Antibody variants against the penicillinase repressor

The antibody covers a mostly helical face of the bacterial penicillinase repressor, along with neighbouring loop and strand residues. This surface is rich in lysine and arginine, interspersed with threonines, a tyrosine, a few acidic groups and a small hydrophobic patch.

Target sequence: MVCGKLEIDILNSFWNLIEENEDRDISIQDIVDDLSANGIDRAYTTIKTVMDRLTVKSILVRYKVGKKFFYKATMNRREMALDAVQSVAEQFFNGSHIEMMKFIEHECQHLLV

Starting Fv: VH: QVQLVQSGAEVKKPGSSVKVSCKASGYSLDENDIHWVRQAPGQGLEWMGEIDPDAGFADYNQRFKGRVTITADESTSTAYMELSSLRSEDTAVYYCARAESIQIIALGIWGQGTLVTVSS VL: DIVMTQTPLSLSVTPGQPASISCRSSQSLQDLFGRNYLHWYLQKPGQSPQLLIYEVSNRFSGVPDRFSGSGSGTDFTLKISRVEAEDVGVYYCMQDFDLPYTFGQGTKLEIK

Structure prediction before any mutation:
């Protein structure tokens, strides 16, 4: 199991829930329930801690409605994916997206279905 | 400023239970978890578990599974840690702790500690 | 469980001299975004632990600038540039990257 994958699982859960209802307030429990429904069972306090850390990183925004805390993602799935692609290109391909695409095309064809 | 004030020292017999309280006082801008950490005489620190006082969900160190129960009372801003089936090796100072704010999640606010002595 | 290993376990220092404490974790404490969830605490004699450094290198409020932290992944260091008498106590590293949260064994700092 990949360490740090929970952050991405939480973000995907956000994006999935927003696709259902763009205006909904999303709580920690909503994420816990969604992850559990997708076979990812993690402790409530663990998910809360990771969500609060994502807030410190400005990837989430935490706000209060009445006595309860809710969260909103600052980037959509496409924005986050583009940032990830740029990082891979910088780390392993000297910033060249073309070289990265060549690598994918030549070395990863068995993954293209 | 948020302060954590714990209940007083206790002397217990083996096989009994102890319940330590931790009252938050002062103003807090968020609802940070309350953690419990213990320290046996001359030993290091051991994390026991934590609770979200609003949601009421607690998570525990598996070393204490079945013996520790952490609860909270929102109305009194008080958390509780109950340890059952006490043994002499449970003699320790028990601390509650929490983060100062969401910006600094590490445990910046600690209670004064509660000595629990288990003697036969 | 993530095991936190401190070295040395005991340190005797002449006042005004530097001190260095190492902490090593059994797995990386770094998240996907490069943050490391390693903290340092000081427990002075007869007192509750107090937060000294959070997330490797950030001094907590009121902590003198002679304290500094460094490291990443699995290897971390706390440095005191000039040890003073008030620095006596036991230093703990701690991870809150994954449950259960764990502390190092402690490093007792004494004045020669």

All structures and binding outcomes here come from computation, and none has been measured. Numbering runs sequentially along each chain rather than following an antibody scheme. Each design is built on, and compared with, the best one so far, called the template.

1. Light-chain D96S sharply decreases predicted affinity. In the template, this CDR-L3 aspartate holds target R53 through a salt bridge and a backbone hydrogen bond. The serine design has no reliable bound structure, so its contacts are unknown. Serine is shorter and uncharged, which makes loss of the salt bridge the likely cause.

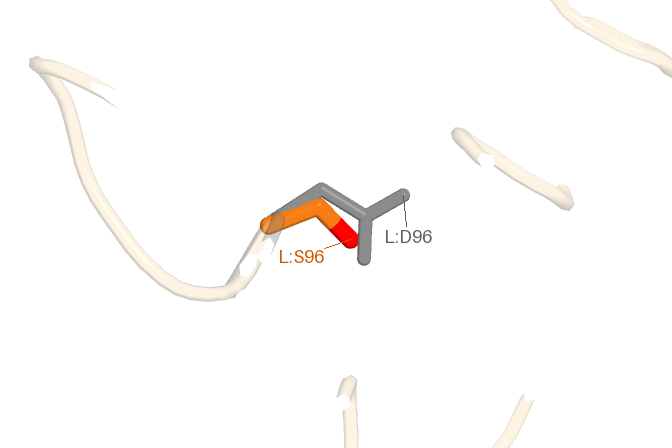
Light-chain D96S with the old binder laid onto the new pose; close-ups show the old side chain in gray, the new one in orange and target residues, where drawn, in blue. In every panel, a dashed line is a polar contact in that particular model; the description keeps to bonds found in a majority of the models.

2. Light-chain D96N is predicted to diminish binding. Asparagine keeps roughly the shape of aspartate and can still hydrogen bond, but it offers target R53 no negative charge. The complex is again too uncertain to inspect. Together with the serine result, this suggests that the charge itself matters here.

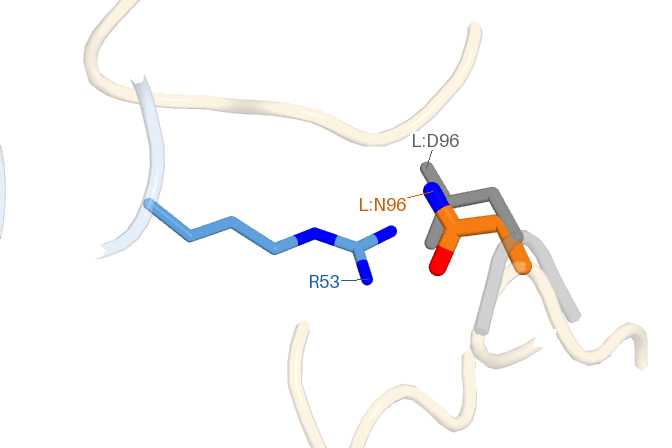
Light-chain D96N beside target R53.

3. Light-chain Y37F and F97L, made together, are disfavored by the calculation. Y37 in CDR-L1 rests against target R53 and hydrogen bonds to target K57, while F97 in CDR-L3 only grazes R53. Losing the tyrosine hydroxyl is a plausible cost, but with paired swaps and no trustworthy pose, the blame cannot be assigned.

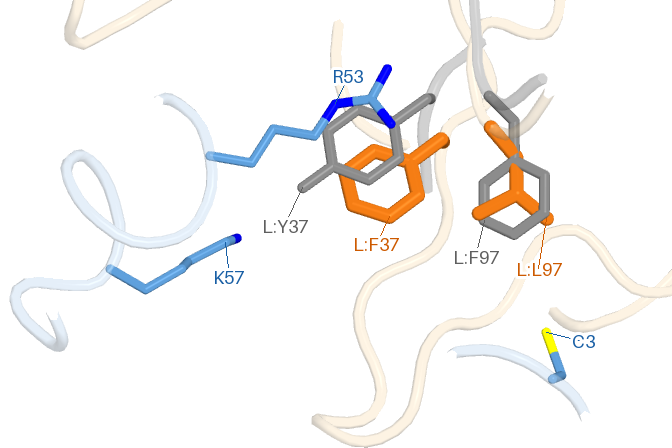
Light-chain Y37F and F97L with target C3, R53 and K57.

4. With heavy-chain D52N and light-chain Y37N, predicted affinity decreases steeply. Heavy-chain D52 in CDR-H2 lies against target Y44 and K48 and forms a salt bridge with the lysine. One swap removes that charge, and the other removes the ring that supports target R53. Either could be responsible, and the model cannot place this design with confidence.

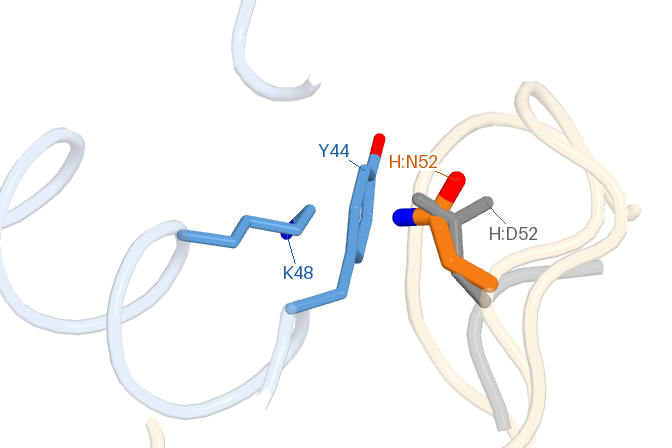
Heavy-chain D52N with target Y44 and K48.

5. Heavy-chain D30I leaves predicted affinity about the same. This CDR-H1 position is peripheral: aspartate just brushes target R62, and isoleucine just brushes target K67 and F69. Elsewhere, heavy-chain I105 gains packing against target V56 and light-chain Y101 gains a hydrogen bond to target T49, while heavy-chain I102 loses its packing against target D52 and R62. These shifts may cancel out, and the swap is not kept.

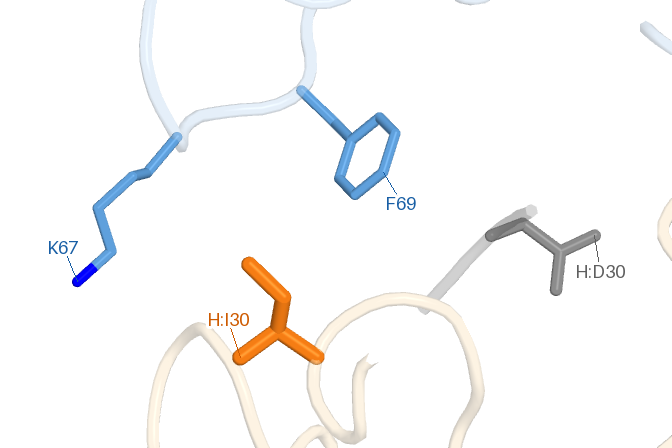
Heavy-chain D30I with target K67 and F69, the old binder laid onto the new pose.

6. The calculation is indifferent to heavy-chain I102L combined with light-chain L99E. In CDR-H3, leucine sits against target D52 and R62 as isoleucine does. In CDR-L3, glutamate turns a glancing contact into hydrogen bonds with target T45 and T46, but heavy-chain D59 loses a hydrogen bond to T45. That trade, plus the cost of stripping water from a carboxylate, may explain the lack of gain. The starting design remains the template.

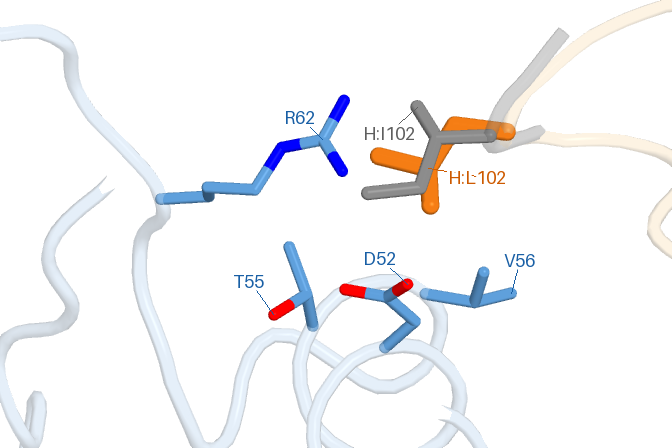
Heavy-chain I102L among target D52, T55, V56 and R62.

7. Light-chain D31G is strongly disfavored by the calculation. This CDR-L1 aspartate has mixed surroundings, forming a salt bridge with target K57 while sitting near the like charge of target E7. Glycine removes both interactions and makes the backbone more flexible. No dependable pose emerges, but the salt bridge, the loop's shape or both seem to outweigh any relief from repulsion.

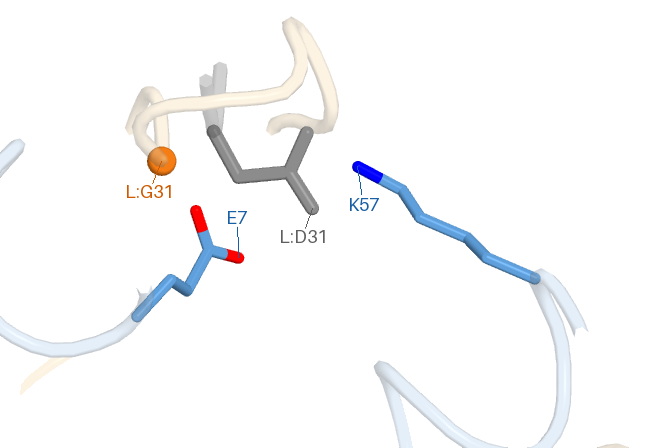
Light-chain D31G with target E7 and K57.

8. Light-chain R35Q is predicted to boost binding greatly, and this design becomes the template. The CDR-L1 arginine presses against target K57, bringing positive side chains together, whereas neutral glutamine hardly reaches the lysine. No new contact appears, so the gain probably comes from removing repulsion. A contact can cost more than it contributes when the charges are mismatched.

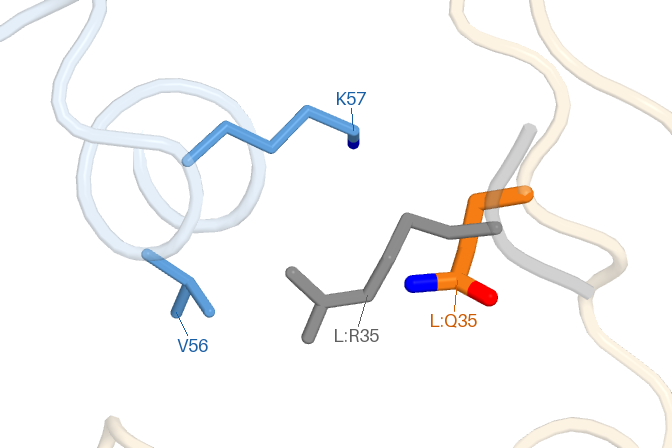
Light-chain R35Q with target V56 and K57.

9. Predicted affinity increases with heavy-chain I105M, which is carried forward. Both side chains at this CDR-H3 position lie against target D52 and R53, so the contacts do not explain the difference. Methionine is longer, unbranched and more flexible, and may simply fit the helix surface better.

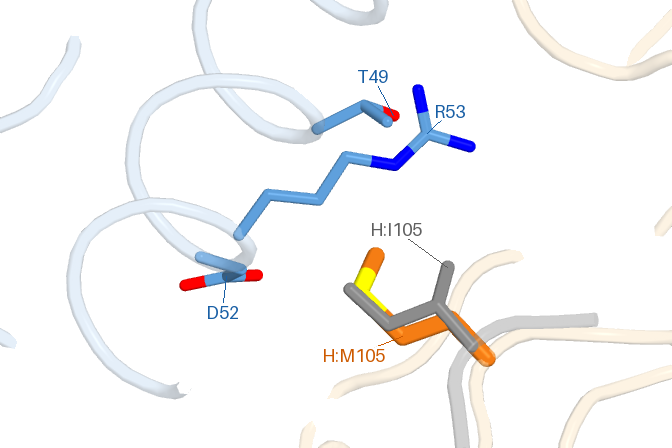
Heavy-chain I105M with target T49, D52 and R53.

10. Heavy-chain F57I together with light-chain L99Q is favored by the calculation, and both swaps join the template. In CDR-H2, phenylalanine covers target Q29 and Y44, while the smaller isoleucine keeps only Y44. Heavy-chain D52 gains a hydrogen bond to that tyrosine. In CDR-L3, glutamine hydrogen bonds to target T45, which leucine only skims. A better arrangement around Y44 and a polar partner for T45 could each help, but neither swap is tested alone.

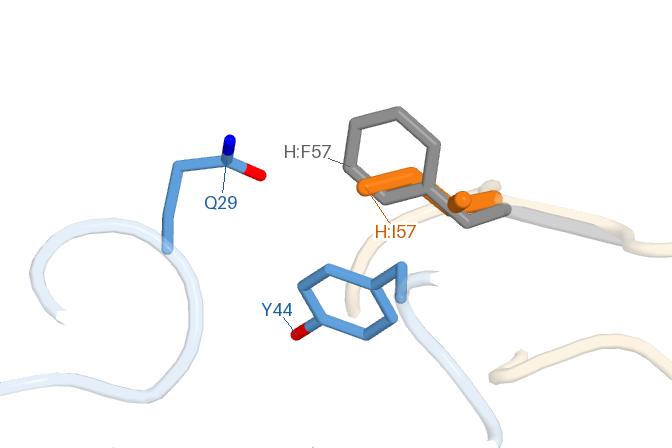
Heavy-chain F57I with target Q29 and Y44.

11. Heavy-chain G108A plus light-chain Q35T makes little difference to predicted binding, and neither is kept. The CDR-H3 position has no lasting contact with the target as glycine or alanine. The threonine adds a hydrogen bond to target K57 without evident benefit, consistent with the earlier gain at this position coming mainly from losing arginine's charge.

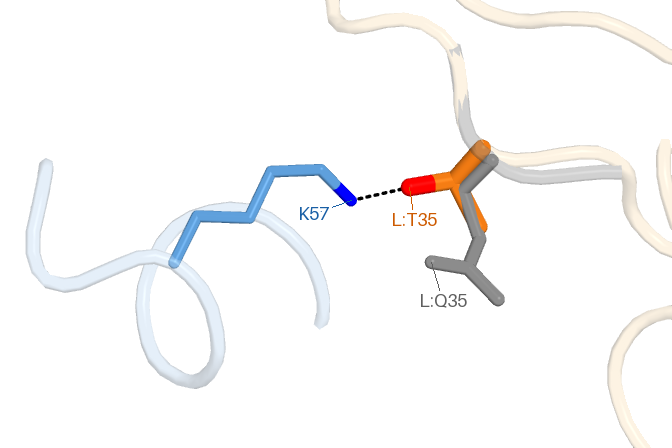
Light-chain Q35T beside target K57.

12. With heavy-chain I102K, predicted affinity holds steady. In the current template, isoleucine rests against target D52 and T55. Lysine forms a salt bridge with that aspartate but also approaches the positive charges of target K48 and R62, while heavy-chain D33 gains packing against K48. Attraction and repulsion probably offset each other, and isoleucine stays.

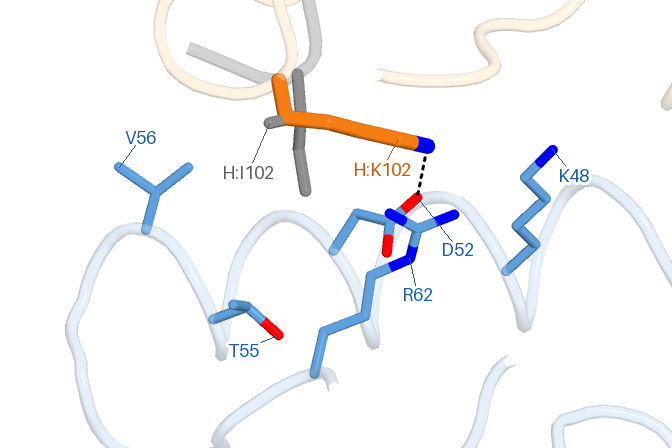
Heavy-chain I102K among target K48, D52, T55, V56 and R62.

13. Heavy-chain E50R is neither favored nor disfavored by the calculation. Both residues at this CDR-H2 position lean on target T45, and arginine adds a hydrogen bond to target T49. Light-chain L32 gains a backbone hydrogen bond to target E7, while heavy-chain D52 loses its hydrogen bond to target Y44. The charge reversal may be tolerated because this glutamate has no salt bridge with the target. The template is unchanged.

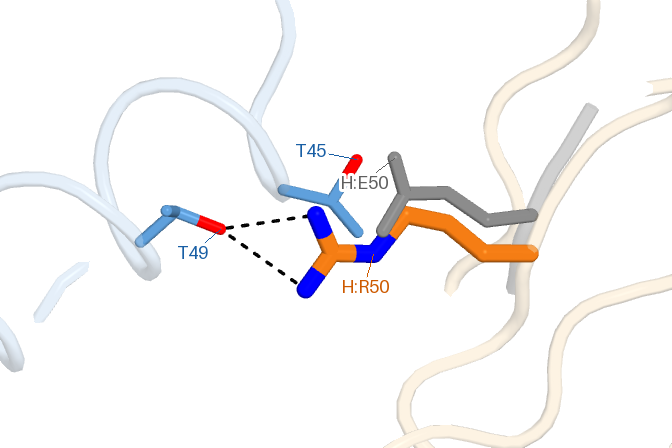
Heavy-chain E50R with target T45 and T49.

14. Heavy-chain I102L on its own has no appreciable effect on predicted affinity and is not adopted. Leucine keeps the contact with target D52 but gives up packing against target T55. Since isoleucine, leucine and lysine fare alike, the position appears permissive.

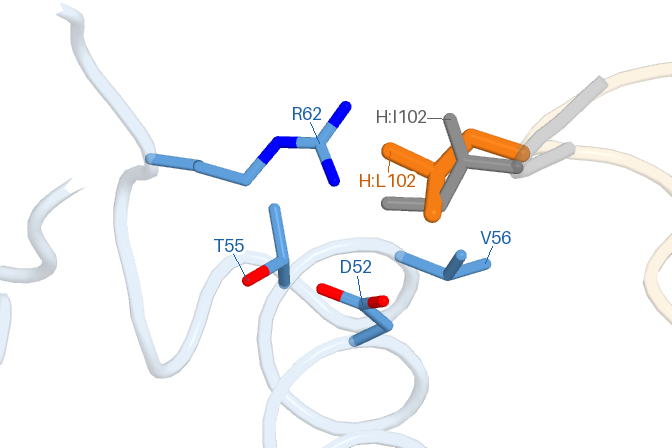
Heavy-chain I102L with target D52, T55, V56 and R62.

Design 10 is the best overall, with predicted affinity far above that of the start. It carries heavy-chain F57I and I105M and light-chain R35Q and L99Q.

Final Fv: VH: QVQLVQSGAEVKKPGSSVKVSCKASGYSLDENDIHWVRQAPGQGLEWMGEIDPDAGIADYNQRFKGRVTITADESTSTAYMELSSLRSEDTAVYYCARAESIQIMALGIWGQGTLVTVSS VL: DIVMTQTPLSLSVTPGQPASISCRSSQSLQDLFGQNYLHWYLQKPGQSPQLLIYEVSNRFSGVPDRFSGSGSGTDFTLKISRVEAEDVGVYYCMQDFDQPYTFGQGTKLEIK

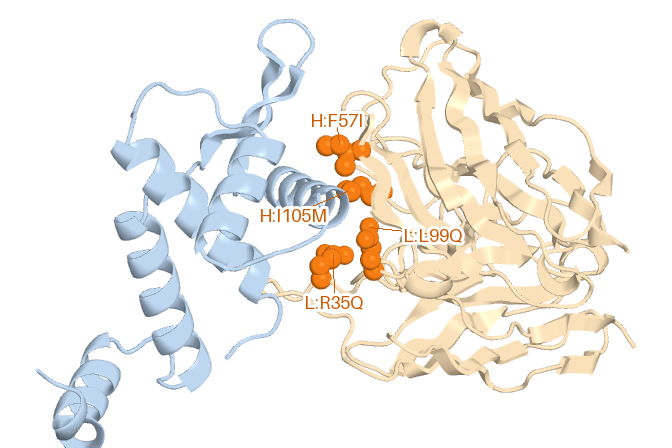
The whole final complex, with the target in pale blue, the binder in pale orange and side chains that differ from the start as orange spheres.

The predictions favor a binder that meets this target's basic residues with carboxylates. The clearest cases are light-chain D96 against target R53 and light-chain D31 against target K57. Heavy-chain D52 and light-chain Y37 also look worth keeping, though their evidence comes from paired swaps. Further salt bridges link heavy-chain E31 and D33 and light-chain D98 to target R62, K48 and R42 respectively, and light-chain L32 and F33 cover the hydrophobic patch of target I8, L54 and I59, but no swap tests these positions.

Around that core, the calculation prefers a neutral polar residue at light-chain 35, methionine at heavy-chain 105, and heavy-chain I57 paired with light-chain Q99. Heavy-chain 30, 50 and 102 tolerate the swaps tried, and an extra hydrogen bond or salt bridge does not by itself ensure higher predicted affinity. The main things to avoid are removing the charges that face target R53 and K57 and placing a positive side chain against K57.